The binder covers a mostly helical face of small ribosomal subunit protein uS15c, where leucines, a tryptophan and a tyrosine lie among positively charged side chains.

Target sequence: MINNLSISSSLIPDKQRGSVESQVFYLTNRVLRLTQHLQLHGRDYSSQRGLWKILSKRKQLLVYLSKRDKLRYDDLIGQLGIRGLKTR

Starting minibinder, 75 residues: SKEEEEQRLAAADRADLGDDPASLRRWAERFHRRLRRLYDRGLLSKRELKRLARFFARIYGPFAREILADLINVQ

Predicted starting complex, target first:
């Protein structure tokens, strides 16, 4: 069941593939690849704007999860190696 | 040669956005504020922060380097 050969299945059912954790890992991977691209093409300002959109989207998901389910949130930020949202 | 072609491509990328010093400074200041806010709120890992800080220091010159040294040296 972990077979992802069904592309339409992985692209369409948001709730299955759109879990907050899955989206956050996907966006984190995109940040890495985009940063590597920019290190070679630093004046690609379209990609720079894309980087900020990705970071903003990841932030939104993390904020959402922190309000919805603190245990999943704490587990996720531990896996990402980030400190997590401050109450202040 | 390969180095000359890379310089021409970099110049074309720069021309697309306008790279006068004031514009580059505004971009660097904006990115610094956004990185600092994300990191202070705990939404960016230390590794991600330092990687991005090095990128911005390369692009935006001495002002970005000075500001990003603060971020690079985060404990």
């Amino acid at each position: 069941m972990i077979n992802n050969l069904s592309i339409s299945s992985s692209l369409i059912p948001d709730k299955q593939r759109g879990s907050v954790e899955s989206q956050v890992f996907y966006l984190t991977n995109r940040v890495l690849r985009l940063t590597q691209h920019l290190q070679l093409h630093g004046r690609d300002y379209s990609s720079q704007r894309g980087l900020w959109k990705i970071l903003s989207k990841r932030k939104q998901l993390l904020v959402y999860l922190s309000k919805r389910d603190k245990l999943r949130y704490d587990d996720l930020i531990g896996q990402l190696g980030i400190r997590g949202l401050k109450t202040r | 040669s390969k180095e000359e072609e890379e310089q021409r491509l970099a110049a074309a990328d720069r021309a697309d956005l306008g790279d006068d010093p004031a514009s580059l400074r505004r971009w660097a200041e904006r990115f610094h504020r956004r990185l600092r806010r994300l990191y202070d709120r705990g939404l960016l890992s230390k590794r991600e922060l330092k990687r991005l800080a090095r990128f911005f220091a390369r692009i935006y010159g001495p002002f970005a380097r000075e500001i990003l040294a603060d971020l690079i040296n985060v404990q």

All structures and binding effects here are computed, and none is measured. Each design is compared with the parent sequence, the best so far. Target residues are always marked as such; the rest are the binder's.

Q: Glu48, in helix 3, forms a salt bridge with target Arg58. Which predicted label fits Glu48→Leu: beneficial, detrimental or neutral?

A: Strongly detrimental. The binder can no longer be placed reliably on the target. A greasy side chain may sit poorly beside the charged arginine.

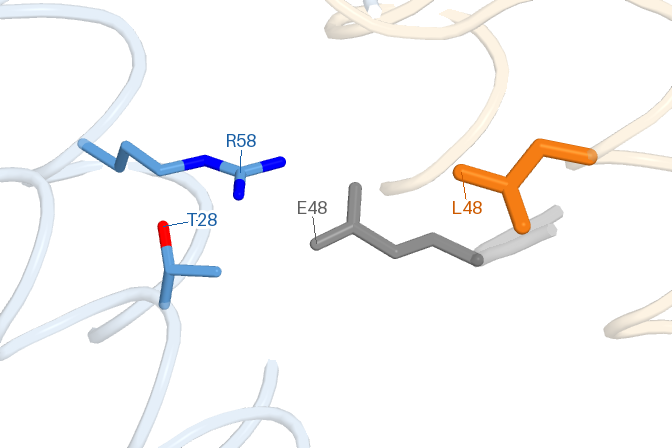
Glu48→Leu laid onto the parent sequence's pose near target Thr28 and Arg58, with the old side chain gray, the new one orange and target residues blue. Each close-up shows one of several predicted models, with close polar atoms joined by dashes; the text counts only contacts that most of the models share.

Q: Trp27, in helix 2, makes no lasting target contact. What is the predicted effect of Trp27→Gln on binding?

A: Positive, and the swap is kept. Gln27 only grazes target Tyr45, while Arg51, Phe56 and Tyr60 lose contacts with target Thr35, Trp52 and Gln48, respectively. These changes do not explain the gain.

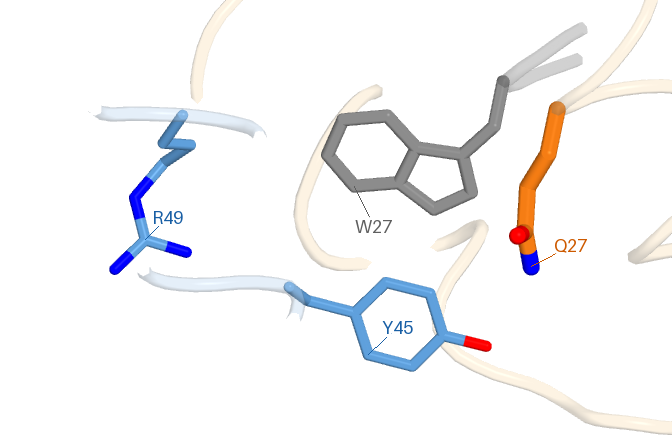
Trp27→Gln with target Tyr45 and Arg49.

Q: In helix 2, Leu35 rests on target Trp52 and Arg41 lies near target Lys59; in helix 3, Leu52 meets target Thr35. Would Leu35→Trp + Arg41→Tyr + Leu52→Thr help or hurt the modelled interaction?

A: Hurt, badly. No dependable arrangement of the complex emerges. Crowding at position 35 or lost hydrophobic packing at 52 could contribute, but no swap can be blamed individually.

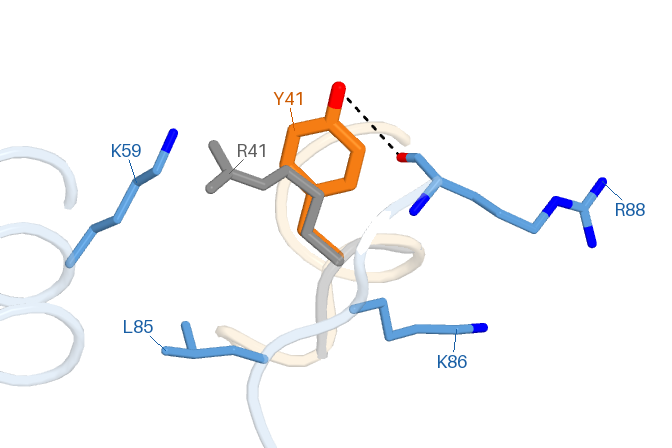
Arg41→Tyr with target Lys59, Leu85, Lys86 and Arg88.

Q: Arg41 holds a positive charge close to that of target Lys59. What is your verdict on Arg41→Glu: a help, a hindrance or neither for predicted binding?

A: Neither, really. Glu41 forms a salt bridge with the lysine, but the cost of shedding water may offset the attraction. Arg41 stays.

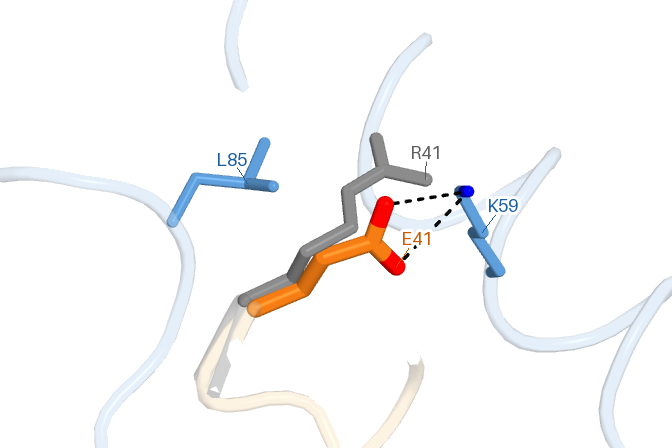
Arg41→Glu with target Lys59 and Leu85.

Q: Arg51, in helix 3, leans against target Leu32. Is Arg51→Val predicted to be beneficial, detrimental or neutral?

A: Detrimental. Val51 touches target Thr35 instead, and Leu52 picks up target Leu51. Valine's shorter reach, or its poorer fit in a helix, may outweigh those additions.

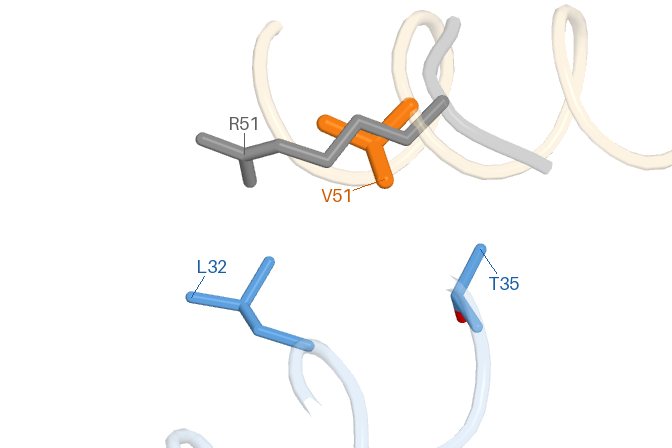
Arg51→Val with target Leu32 and Thr35.

Q: Loop residue Leu17 rests on target Tyr45, which Gln27 grazes, and Glu48 pairs with target Arg58. What is the computed effect of Leu17→Val + Gln27→Phe + Glu48→Gln on binding?

A: Strongly negative. The binder's placement becomes uncertain, leaving no trustworthy contacts to show which swap does the damage.

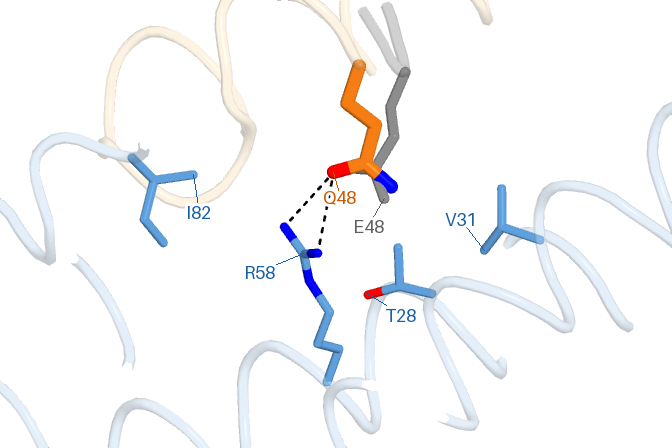
Glu48→Gln with target Thr28, Val31, Arg58 and Ile82.

Q: Ser45, in the loop before helix 3, brushes target Leu80, Gly81 and Ile82. Would Ser45→Glu be expected to help or hurt?

A: Hurt, by a wide margin. Glu45 presses against target Gly81 and Ile82, Arg51 regains target Thr35, and Phe55 loses target Gln48. This uncharged patch may accommodate a larger, charged side chain poorly.

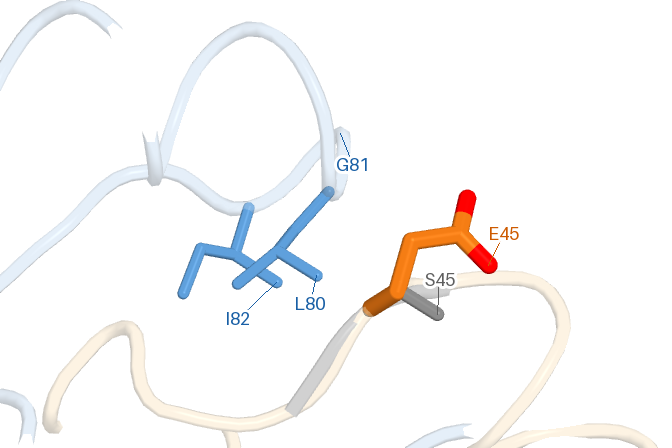
Ser45→Glu with target Leu80, Gly81 and Ile82.

Q: Phe55, in helix 3, covers target Leu38, Gln39, Gly42 and Gln48. Is Phe55→Leu a help, a hindrance or neither for modelled binding?

A: A help, and it enters the parent sequence. Leu55 nestles against target Thr35, Leu38 and Gln39. The binder's Leu38, Arg51 and Phe56 gain target Lys59, Thr35 and Trp52, respectively, although its Tyr39 and Gly42 lose backbone hydrogen bonds with target Arg83 and Gly84. The smaller hydrophobic side chain probably lets helix 3 settle more snugly.

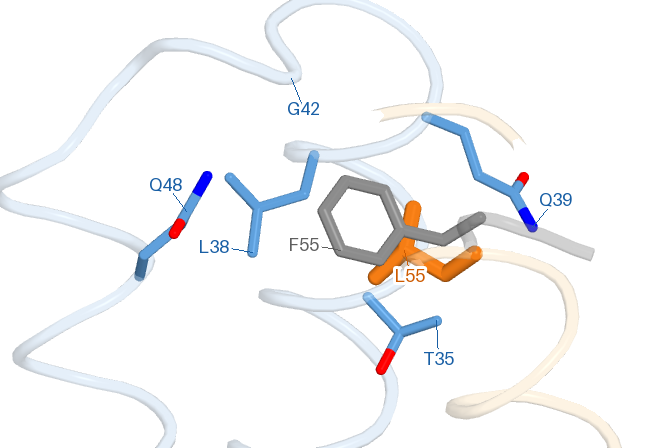
Phe55→Leu with target Thr35, Leu38, Gln39, Gly42 and Gln48.

Q: Leu17 lies against target Tyr45. What effect is predicted for Leu17→Gln?

A: Neutral. Gln17 keeps the packing and adds a backbone hydrogen bond with the tyrosine, which may merely replace a bond to water. The parent sequence stands.

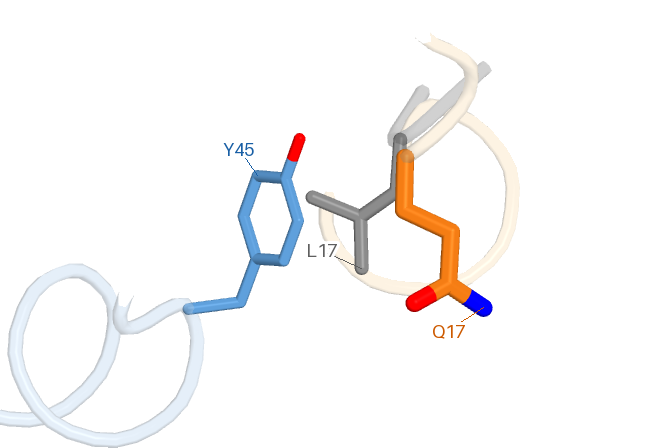
Leu17→Gln with target Tyr45.

Q: Ile59, in helix 3, touches target Gly42 and makes a backbone hydrogen bond with target Arg43. Would Ile59→Thr help or hurt the computed interaction?

A: Neither, really. Threonine preserves both contacts, suggesting that they do not require isoleucine's extra bulk. Ile59 remains.

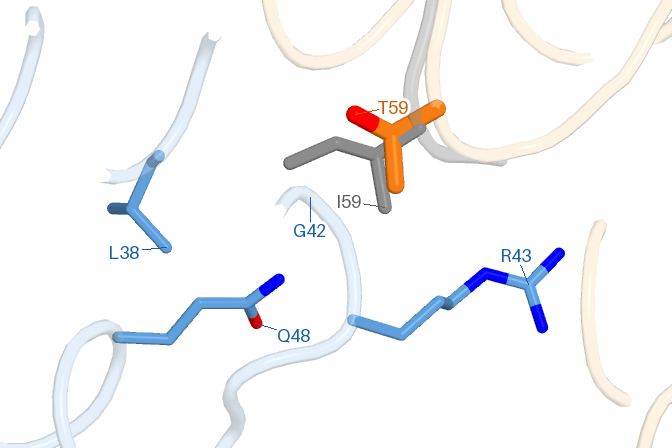
Ile59→Thr with target Leu38, Gly42, Arg43 and Gln48.

Q: Loop residue Leu43 sits against target Lys59 and Leu62, with a backbone hydrogen bond to target Arg58. What verdict would you give Leu43→Phe for predicted binding: help, hindrance or neither?

A: A help, and it is carried forward. Phe43 retains those contacts and extends to target Val63. Ser45 settles onto target Gly81, while Leu38 leaves target Lys59. The longer side chain seems to cover this largely hydrophobic patch more fully.

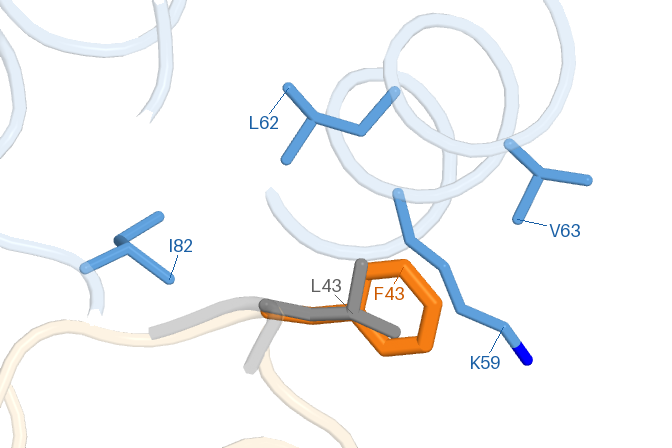
Leu43→Phe with target Lys59, Leu62, Val63 and Ile82.

Q: Lys2, in helix 1, has no regular target partner; Leu17 touches target Tyr45; and Phe31, in helix 2, meets target Trp52. Is the prediction for Lys2→Asp + Leu17→Gln + Phe31→Thr beneficial, detrimental or neutral?

A: Beneficial, and all three are kept. Asp2 forms a salt bridge with target Lys59, Gln17 adds its backbone hydrogen bond with target Tyr45, Thr31 still meets target Trp52, and Phe56 gains target Gln48. Since Leu17→Gln alone is neutral in an earlier parent sequence, the other swaps may matter more, but neither is isolated.

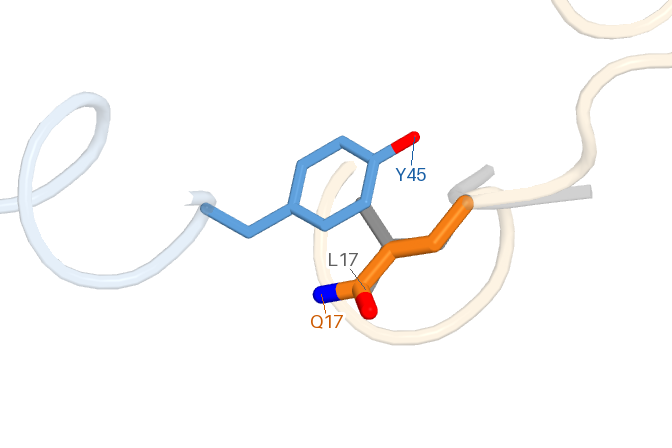
Leu17→Gln, one of the combined swaps, with target Tyr45.

Q: Loop residue Gly18 has no consistent contact with the target. What is the modelled effect of Gly18→Gln?

A: Neutral, so Gly18 stays. Gln18 skims target Tyr45. The binder's Arg58 gains a hydrogen bond to the backbone of target Gln39, while Gln17 loses its bond with target Tyr45, perhaps an even trade.

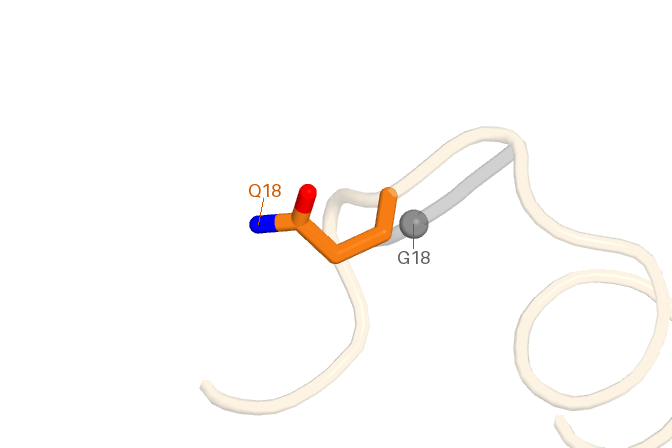
Gly18→Gln, with no target residue near enough to draw.

Q: Phe43 spans target Lys59, Leu62 and Val63, with a backbone hydrogen bond to target Arg58. Would Phe43→Lys help or hurt predicted binding?

A: Neither, really, and Phe43 is retained. Lys43 loses target Val63, keeps the other contacts and hydrogen-bonds to target Tyr73; Leu38 also regains target Lys59. Lysine's long hydrocarbon stem plausibly replaces much of the ring's packing.

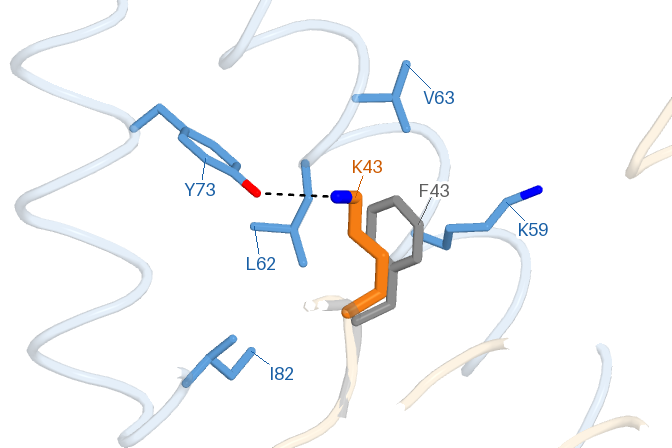
Phe43→Lys with target Lys59, Leu62, Val63, Tyr73 and Ile82.

Q: Glu48 still pairs with target Arg58. Do you judge Glu48→Ser a help, a hindrance or neither for computed binding?

A: Neither, and Glu48 stays. Ser48 makes no sustained target contact, and Arg51 loses target Leu32. The salt bridge appears dispensable here, so leucine's penalty may reflect its greasy bulk, although the parent sequence has also changed since that design.

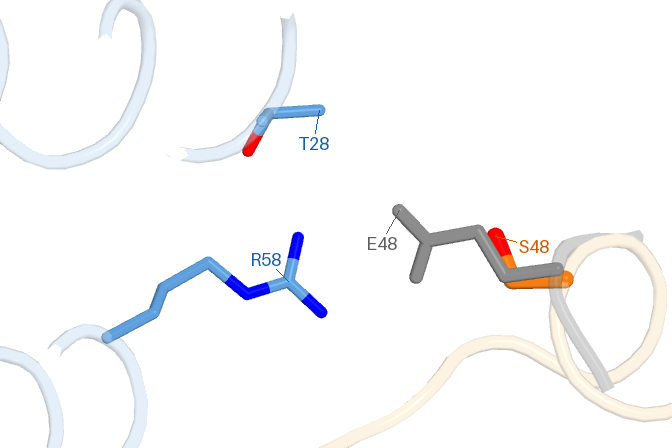
Glu48→Ser with target Thr28 and Arg58.

Q: Arg14, in helix 1, sits near the like charge of target Arg49. Which predicted label suits Arg14→Ala: beneficial, detrimental or neutral?

A: Neutral, and the swap is not adopted. Alanine removes the charge and finds no target partner. The repulsion is probably mild, since flexible arginines can turn apart.

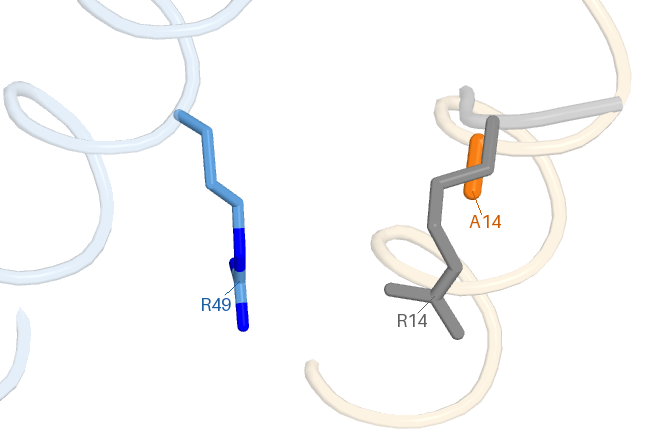
Arg14→Ala with target Arg49.

The best design overall carries Lys2→Asp + Leu17→Gln + Trp27→Gln + Phe31→Thr + Leu43→Phe + Phe55→Leu. It is predicted to bind far better than the starting design, and its interface is modelled with confidence.

Final sequence: SDEEEEQRLAAADRADQGDDPASLRRQAERTHRRLRRLYDRGFLSKRELKRLARLFARIYGPFAREILADLINVQ

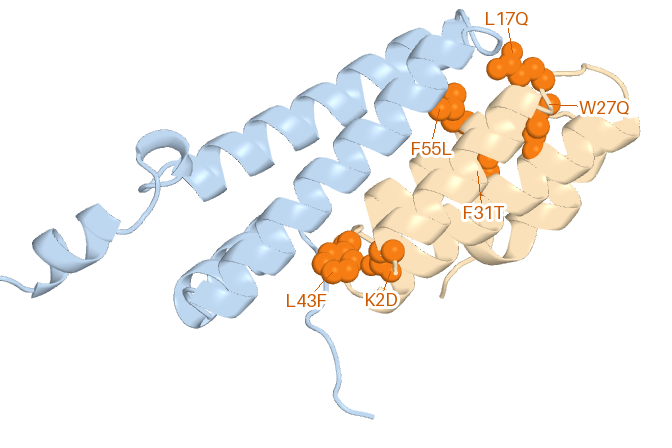
The whole final complex, with the target pale blue, the binder pale orange and side chains that differ from the start as orange spheres.

The predictions favor a binder that lays well-fitted hydrophobic side chains along the target's helices. Leucine suits position 55 better than phenylalanine, against target Thr35, Leu38 and Gln39. Position 43 favors reach across target Lys59 and Leu62, supplied by phenylalanine or lysine. Thr31, Arg34, Leu35 and Phe56 surround target Trp52, while Leu38 and Leu52 meet target Leu55 and Leu51, though none of these binder positions is tested alone.

Around that core, the predictions prefer glutamine to tryptophan at 27, arginine to valine at 51, a small serine at 45, and polar glutamate or serine at 48. Asp2, facing target Lys59, is supported only as part of a combination. The clearest things to avoid are glutamate at 45 and leucine at 48, along with the combined swaps at 35, 41 and 52 and at 17, 27 and 48. Simply adding a salt bridge at 41 or a hydrogen bond at 17, or removing a like charge at 14, leaves predicted binding about the same.